Biochemist: The target is a SpoIIAA-like protein from Flavobacteriaceae, possibly one domain of it: MNIIDSPVNSKIIATYTISIGKIYIFDCYVVAEYNEGLHLSFDDYEDVINIIDMHFANRKFGYIANRVNSYSFLLTDAHKYHKALPNLHVYAVVYYSTLARQNVDLENRFFQFNRESFSELSSAIEWVKMAMSKIKETQC

The starting design is a 64-residue minibinder: NPKLRLFKMPDPLVVEFGKGDDAYEYAEAKKEEFQEILEDKGYDVDIEIEEDDDGQIVLVITER

Here is the predicted structure of the unmutated complex.
């Protein structure tokens, strides 16, 4: 399910259309929906990193990769994401096929983030909101 | 200038904030915040607030 078709559509604070897809800003998390068939490297995330810094600065935030489209990224870039996103508190991935789930399991070997995968967007949103609500400085 | 541009933004950033006076006021406040943050990261940007034909409040962020 795309985020705009979800019950939380009315809670979107800001929407960006960038070269690799769409970024949806919420009060304490972001949802990313990237385009079909991309092969991304860290450099392709420049706008995403800047958008996050613009809206969250030094505050903790949650990140949801809503993979309604299939894309890949260079897994050996993982250390670059850790350096660029020190305030990423929880990382949810929503998959929509068995193959997509297997790719997420492989990705988990490269990341040090608190990362979970979900078969439904609503489950990922619930998990991120719960995890963010436990941070005394953040109000979801 | 002690803050150097890290690399050029490839295309304008366009952000939609919704409709109405509350969205406009939020976008105006964000325009100033975004200018400061992007300049601190080394970007030299112009930020314009616009309202489209449907009343959608938009910021357009362009690197000079």
């Amino acid at each position: 399910m795309n985020i705009i078709d979800s019950p939380v559509n009315s809670k979107i604070i800001a929407t960006y259309t960038i070269s690799i897809g769409k970024i949806y800003i919420f009060d304490c998390y972001v949802v990313a929906e990237y385009n079909e068939g991309l092969h991304l490297s860290f450099d392709d995330y420049e706008d995403v990193i800047n958008i996050i810094d613009m809206h969250f600065a030094n505050r903790k935030f949650g990140y949801i990769a809503n993979r309604v489209n299939s894309y890949s990224f260079l897994l050996t870039d993982a250390h670059k994401y850790h350096k660029a996103l020190p305030n990423l508190h929880v990382y949810a991935v929503v998959y929509y096929s068995t193959l997509a789930r297997q790719n997420v399991d492989l990705e988990n070997r490269f990341f040090q983030f608190n990362r979970e995968s979900f078969s439904e967007l609503s489950s990922a949103i619930e998990w991120v909101k719960m995890a963010m609500s436990k941070i005394k400085e953040t109000q979801c | 200038n002690p803050k150097l541009r890290l690399f050029k933004m490839p295309d304008p950033l366009v952000v939609e904030f919704g409709k109405g006076d509350d969205a406009y006021e939020y976008a105006e406040a964000k325009k100033e915040e975004f200018q400061e943050i992007l300049e601190d990261k080394g970007y030299d940007v112009d930020i314009e607030i616009e309202e489209d034909d449907d009343g959608q409040i938009v910021l357009v962020i362009t690197e000079r």

Where do they meet?

Structural biologist: At a target strand, around Ile13 to Ile18, and a helical stretch from Asp43 to His55. The binder's first strand pairs with that strand, and its helix lies against the target's Met54. All structures and binding outcomes here are computed, not measured. Each candidate derives from the best design so far, the parent.

Biochemist: The first candidate changes the binder's Phe7 to His, Leu13 to Arg, Glu16 to Phe and Phe34 to Leu. Phe7 and Leu13 have no steady contacts, Glu16 pairs backbones with target Thr15, and Phe34 rests on target Met54 and His55. Is it predicted to bind better?

Structural biologist: No, far worse. No reliable binding arrangement emerges, and no single change can be blamed.

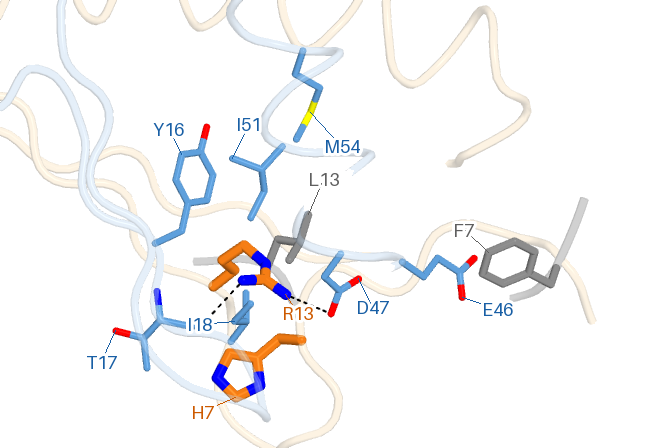
Leu13 to Arg and Phe7 to His, with old side chains gray, new ones orange and target residues, including Tyr16 and Asp47, blue. In every panel, a dashed line is a polar contact in that particular model; a bond that most other predictions lack is treated as absent in the text.

Biochemist: Next come Phe7 to Lys, Val15 to Ile, Ile37 to Leu and Tyr43 to Ile. Val15 touches target Tyr16, Ile37 touches target Met54, and Tyr43 grazes target Asn50. Does this retain less predicted affinity?

Structural biologist: Yes, far less, with no convincing placement. Two changes are conservative, but their individual effects are hidden.

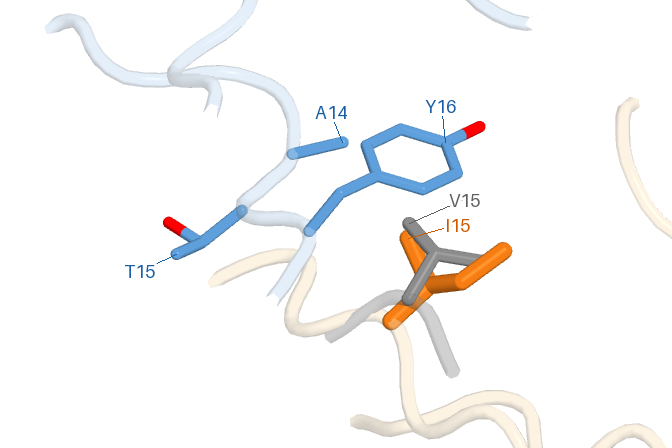
Val15 to Ile beside target Ala14, Thr15 and Tyr16.

Biochemist: How does Phe34 to Val alone compare, replacing the helix's ring over target Met54 and His55?

Structural biologist: It is predicted to fall far short, and no longer docks reliably. Valine probably cannot reach across the surface that the ring covers.

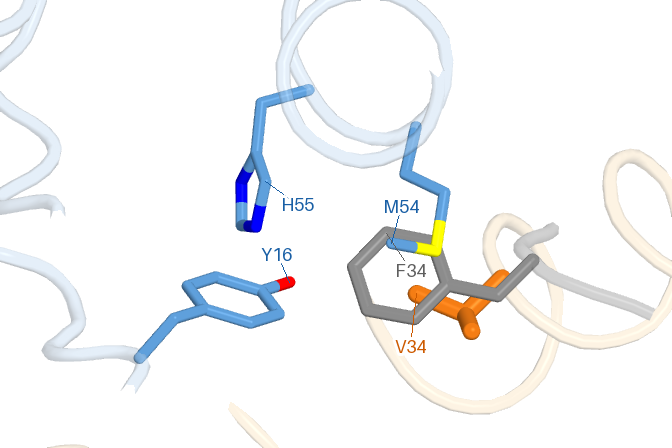
Phe34 to Val near target Tyr16, Met54 and His55.

Biochemist: Take Val15 to Phe with Lys41 to Leu. Val15 sits against target Tyr16, and Lys41, in the helix, forms a salt bridge with target Asp53. Is this predicted to be better?

Structural biologist: No, far worse, without a dependable complex. The ring may crowd the paired strands, and leucine cannot form the salt bridge. Either could matter.

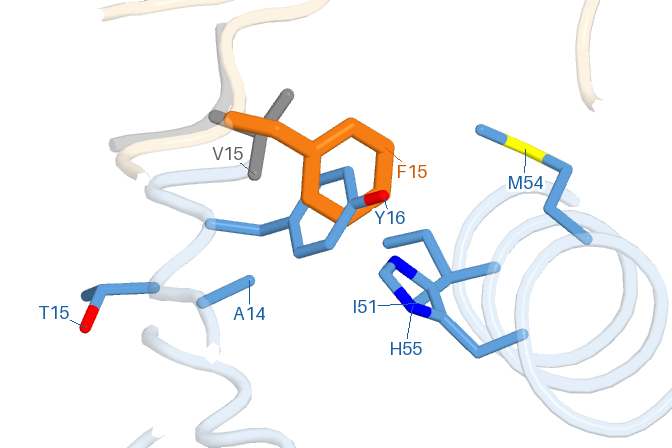
Val15 to Phe, overlaid on the parent's pose, near target Tyr16 and Met54.

Biochemist: Leu38, in the binder's helix, also leans on target Met54. Does Leu38 to Val lose affinity?

Structural biologist: Yes, the predicted loss is large, and the binder's position becomes uncertain. Valine is hydrophobic too, so leucine's reach or greater helix preference probably counts.

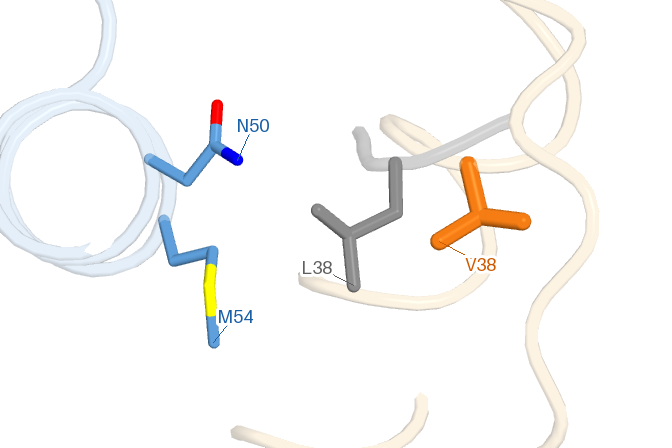
Leu38 to Val, overlaid on the parent's pose, near target Asn50 and Met54.

Biochemist: In the loops, consider Phe7 to Trp, Lys8 to Asn, Asp11 to Leu and Tyr43 to Ser. Lys8 brushes target Glu46 and Tyr43 target Asn50, while the others lack steady partners. How does it compare?

Structural biologist: Far below the parent in the prediction, with no settled placement. Those faint contacts do not explain such a drop.

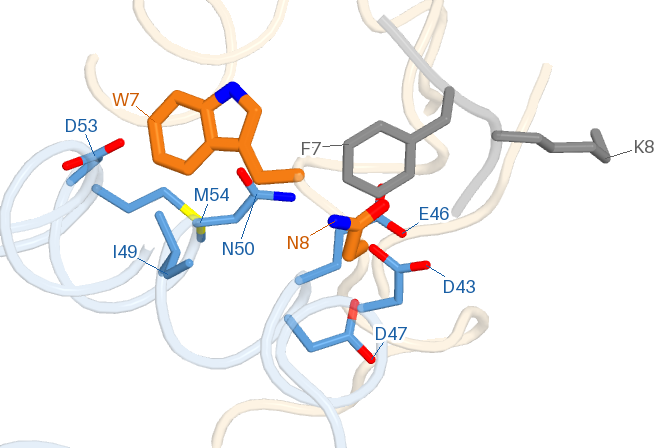
Phe7 to Trp and Lys8 to Asn, overlaid on the parent's pose, near target Glu46 and Asn50.

Biochemist: Now Phe7 to Pro, Met9 to Asn, Phe17 to Ile and Phe34 to Lys. The first two make no lasting contact, Phe17 meets target Ala14, and Phe34 covers target Met54 and His55. Is binding predicted to improve?

Structural biologist: No, it is far worse, and no credible complex forms. Losing Phe34 may be enough, given the valine result there.

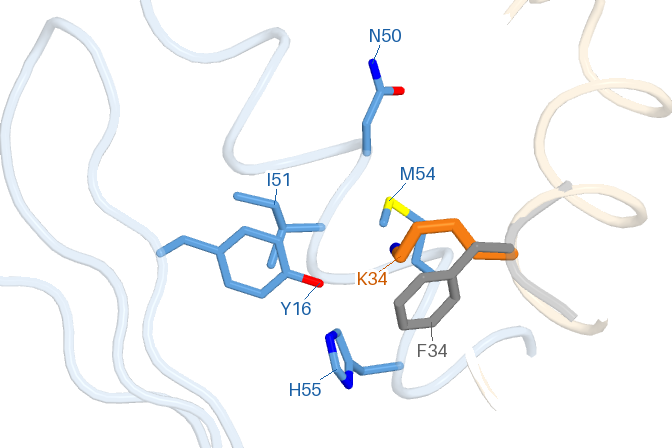
Phe34 to Lys, overlaid on the parent's pose, near target Met54 and His55.

Biochemist: What about Phe7 to Tyr, Leu13 to Trp, Glu16 to Gln and Phe17 to Ile? Only Glu16 and Phe17 have steady target partners, Thr15 and Ala14. Does it retain less affinity?

Structural biologist: Yes, far less is predicted. Tyr7 reaches target Glu46, Gln16 keeps the backbone pairing, and Trp13 spreads over target Tyr16, Ile18, Asn50 and Ile51, hydrogen bonding to Asp47. But the binder shifts: Ile17 disengages, Tyr26 leaves target Ile13, and Phe34 leaves target His55. The new contacts seem to cost more useful ones.

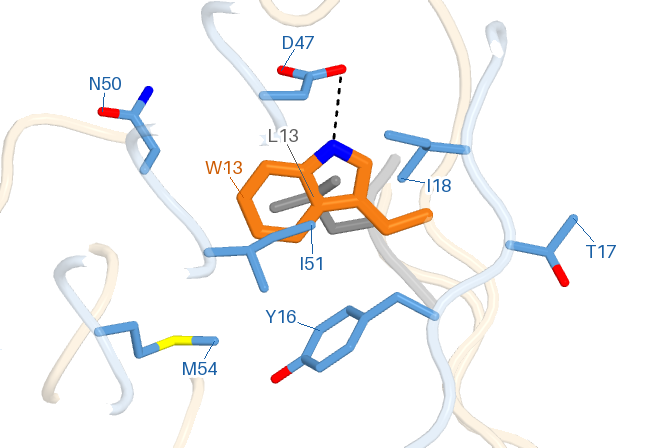
Leu13 to Trp among target Tyr16, Ile18, Asp47, Asn50 and Ile51.

Biochemist: Another combines Met9 to Leu, Val15 to Ser, Phe17 to Leu and Ile37 to Thr. Met9 has no regular partner, and the others touch target Tyr16, Ala14 and Met54, respectively. How does it compare?

Structural biologist: It is predicted to outperform the parent, and all four changes carry forward. On the target, Leu9 grazes Asn50, Ser15 touches and hydrogen bonds to Tyr16, Leu17 keeps Ala14, and Thr37 meets Asp53 and Met54. The binder's Tyr26 also gains a hydrogen bond to target His55. Smaller side chains may let the surfaces settle together, though no change earns individual credit.

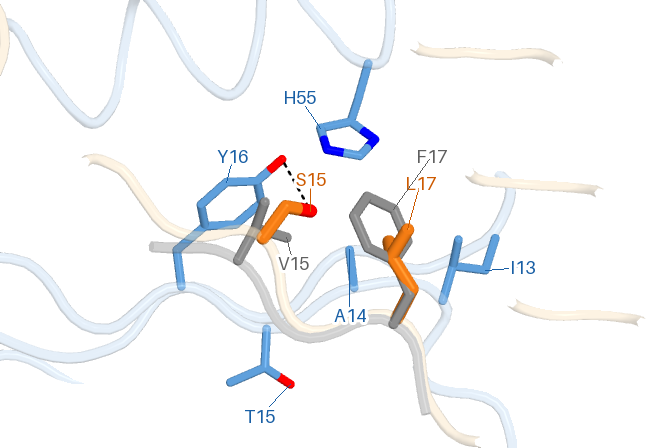
Val15 to Ser and Phe17 to Leu beside target Ala14, Tyr16 and His55.

Biochemist: Ser15 now contacts target Tyr16, hydrogen bond included. Is Ser15 to Ala predicted to be the better binder?

Structural biologist: Yes, predicted better, and it becomes the parent. Ala15 still rests on Tyr16 without that bond. A methyl group probably suits this spot because it fits without the cost of stripping water from a hydroxyl.

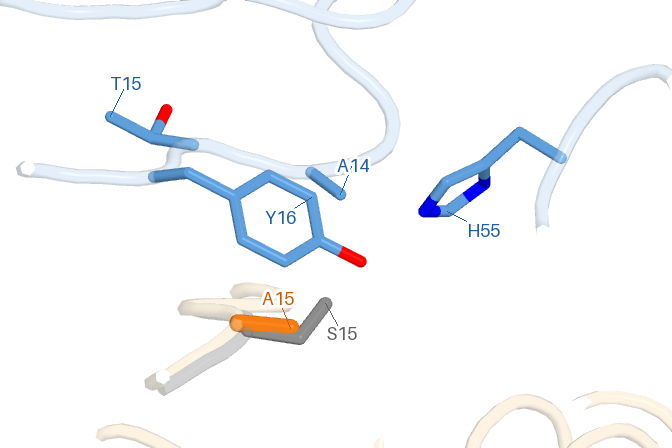
Ser15 to Ala beside target Thr15 and Tyr16.

Biochemist: Next are Phe7 to Leu, Lys8 to Arg, Glu16 to Gly and Tyr26 to Met. Both loop residues skim target Asp47, Glu16 pairs with target Thr15, and Tyr26 links target Ile13 and His55. Does predicted affinity drop?

Structural biologist: Yes, sharply, with no trustworthy docking. Glycine may loosen the strand, and methionine lacks tyrosine's hydroxyl, but neither effect is isolated.

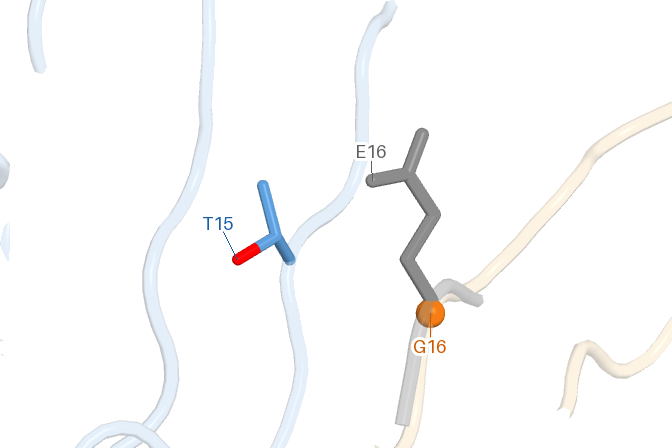
Glu16 to Gly, overlaid on the parent's pose, opposite target Thr15.

Biochemist: Ile61, on the binder's third strand, touches target Met54. How does Ile61 to Tyr compare?

Structural biologist: Its predicted affinity closely matches the parent's, so Ile61 stays. Tyr61 keeps Met54 and adds packing and a hydrogen bond with target Tyr16, while binder Leu13 loses target Ile51. Gain and loss may cancel.

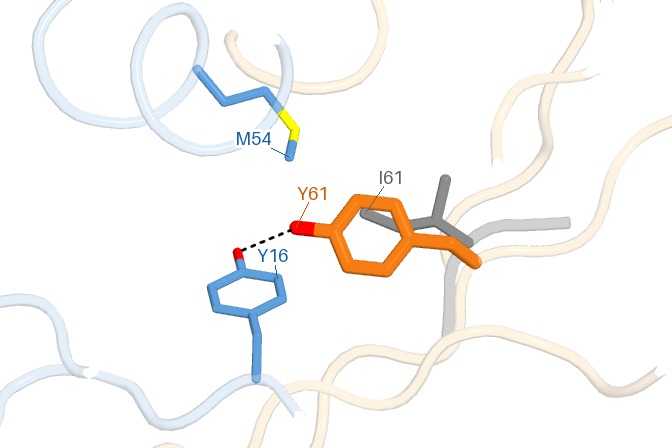
Ile61 to Tyr near target Tyr16 and Met54.

Biochemist: Consider Lys8 to Tyr with Phe34 to Met. Lys8 brushes target Asp47, and Phe34 still covers target Met54 and His55. Is this predicted to be better?

Structural biologist: No, far worse. Met34 keeps both partners, and Tyr8 finds none. The binder's Leu13 loses target Tyr16, and its Lys30 approaches the like-charged target Arg59. A flexible chain may replace a flat ring poorly, although Tyr8 could contribute.

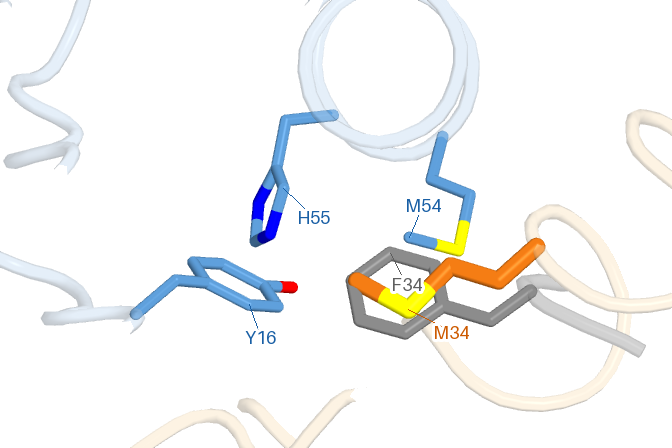
Phe34 to Met near target Met54 and His55.

Biochemist: In this parent, Lys41 touches and hydrogen bonds to target Asn50, besides its salt bridge with Asp53. Does Lys41 to Met retain less affinity?

Structural biologist: Yes, it is predicted to retain less. Met41 merely rests on Asp53, and binder Thr37 loses its packing and Tyr43 its hydrogen bond to target Glu46. New loop contacts, including Phe7 against target Ile49, apparently cannot replace the polar network.

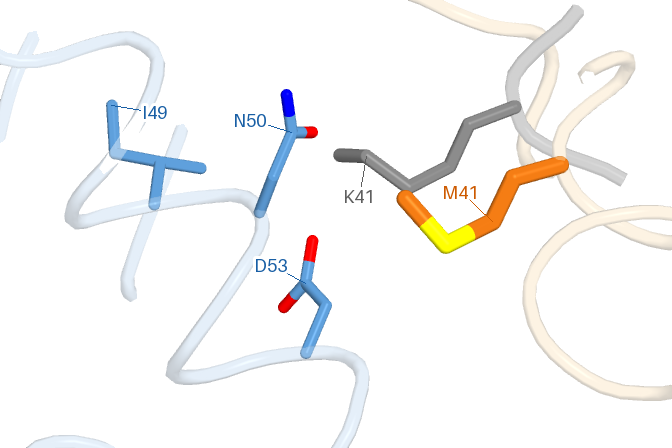
Lys41 to Met near target Ile49, Asn50 and Asp53.

Biochemist: Now Lys8 to Tyr, Pro10 to Glu, Tyr26 to Met and Lys41 to Trp. The first two touch little or nothing, Tyr26 holds target Ile13 and His55, and Lys41 holds target Asn50 and Asp53. How does it compare?

Structural biologist: It is predicted to fall far short. Trp41 lies on target Asp53 and Met54 without a salt bridge, and Met26 only grazes target Ile13. Tyr8 and Glu10 add hydrogen bonds, but Glu10 sits near the negative target Asp47. Lost polar anchors and repulsion are plausible causes.

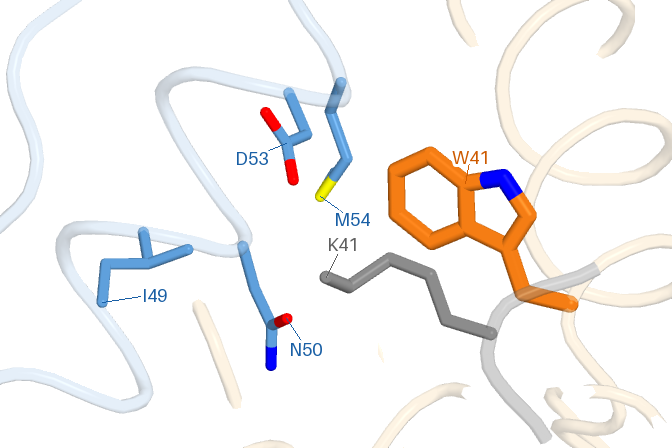
Lys41 to Trp near target Asn50, Asp53 and Met54.

Biochemist: Leu9 skims target Asp47, and Ala15 rests on target Tyr16. Is Leu9 to Asn with Ala15 to Gly predicted to be better?

Structural biologist: No, predicted comparable, so the parent stays. Asn9 has no steady partner, and Gly15 lightly touches target Thr15 and Tyr16. Smallness may matter more than packing at binder position 15.

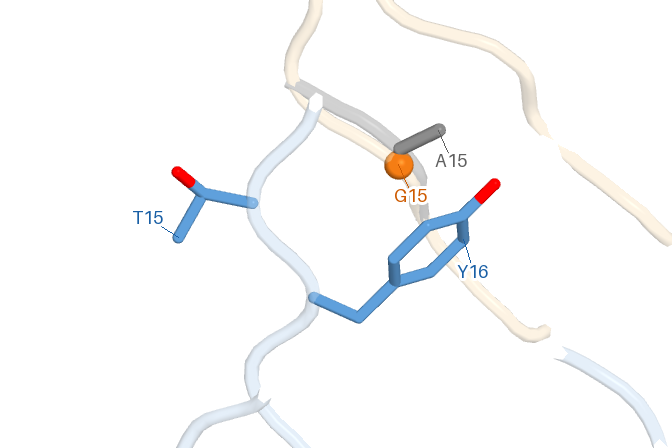
Ala15 to Gly beside target Thr15 and Tyr16.

Biochemist: In the binder's helix, Lys31 has no lasting contact and Glu33 just brushes target Met54. Does Lys31 to Gln with Glu33 to Asn retain less affinity?

Structural biologist: No, it is predicted to hold more, and both changes carry forward. Neither new residue steadily touches the target, and binder Leu13 loses target Ile51, so the contacts do not explain the gain.

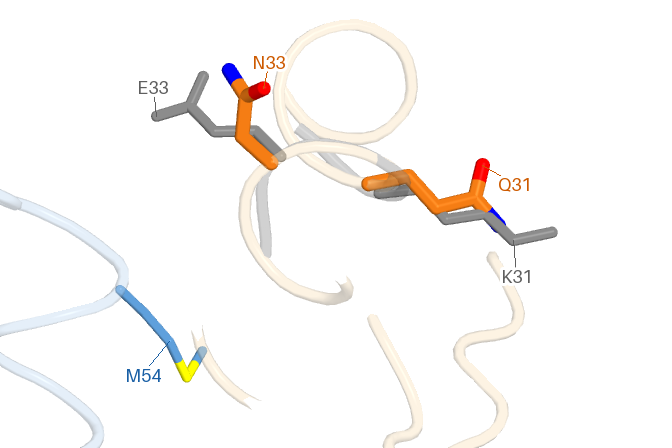
Glu33 to Asn and Lys31 to Gln, shown with target Met54.

Biochemist: Neither Asp11, in a loop, nor Thr62, on the third strand, steadily contacts the target. How does Asp11 to Lys with Thr62 to Ala compare?

Structural biologist: Far below the parent in predicted affinity, with no reliable placement. Again the contacts offer no explanation.

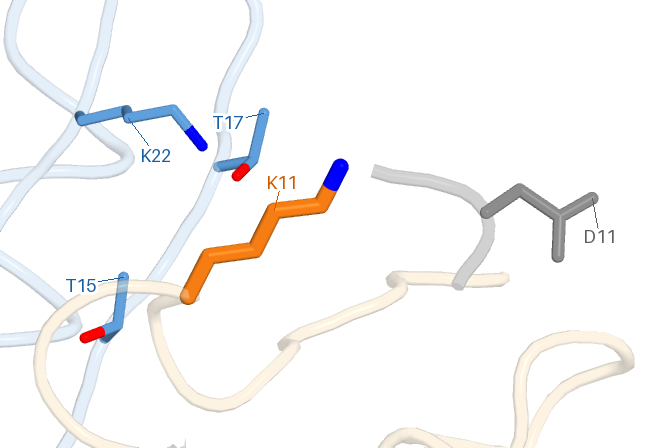
Asp11 to Lys, overlaid on the parent's pose, with target Thr15, Thr17 and Lys22.

Biochemist: Phe34 remains on target Met54 and His55. Is Phe34 to Leu alone predicted to be better?

Structural biologist: No, far worse, and the docking becomes uncertain. Even a sizeable aliphatic side chain seems unable to replace the ring.

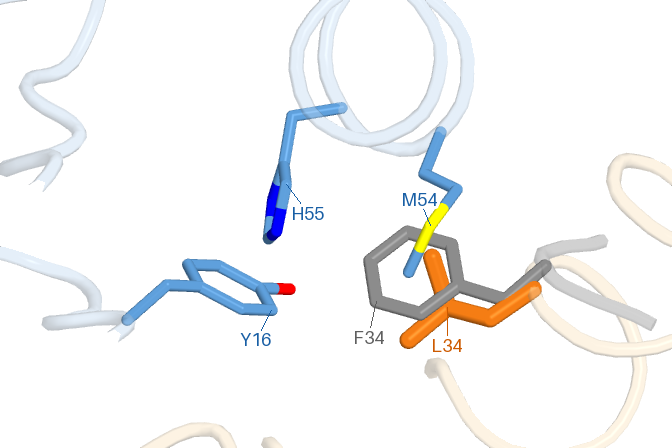
Phe34 to Leu near target Tyr16, Met54 and His55.

Biochemist: Which design is best overall?

Structural biologist: The one carrying Met9 to Leu, Val15 to Ala, Phe17 to Leu, Lys31 to Gln, Glu33 to Asn and Ile37 to Thr. It is predicted to bind far better than the start, with a confidently modelled interface.

Its sequence is: NPKLRLFKLPDPLVAELGKGDDAYEYAEAKQENFQETLEDKGYDVDIEIEEDDDGQIVLVITER

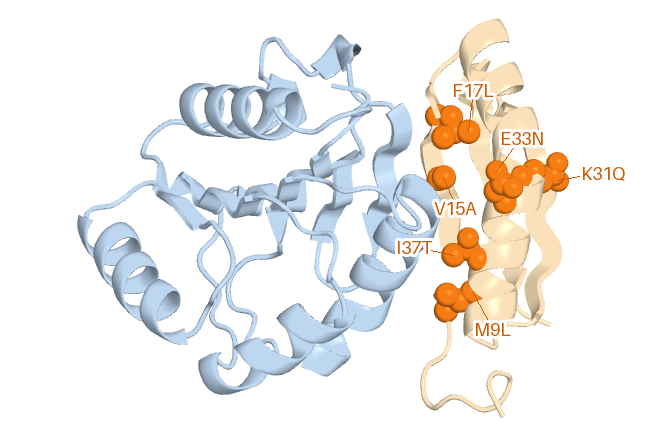
The final complex, with the target pale blue, the binder pale orange and side chains that differ from the start as orange spheres.

Biochemist: So what does this target want from a binder?

Structural biologist: The predictions favor a strand whose backbone pairs at position 16 with target Thr15, flanked by a small residue at 15, preferably alanine over serine, against target Tyr16. Leu17 on target Ala14 and Thr37 on target Asp53 and Met54 also fit, though they arrive in a group.

Around target Met54, they favor aromatic Phe34 and the longer hydrophobic Leu38, while position 61 accepts isoleucine or tyrosine. They favor a positive Lys41 for target Asp53 and Asn50, and probably Tyr26 for target Ile13 and His55. In the best design, the binder's Phe7 and Tyr43 add loop contacts around target Glu46.

They argue against replacing the ring at 34, shortening 38 or removing the charge at 41, and, less certainly, against bulk at 15 and extra contacts that shift the binder off its existing ones.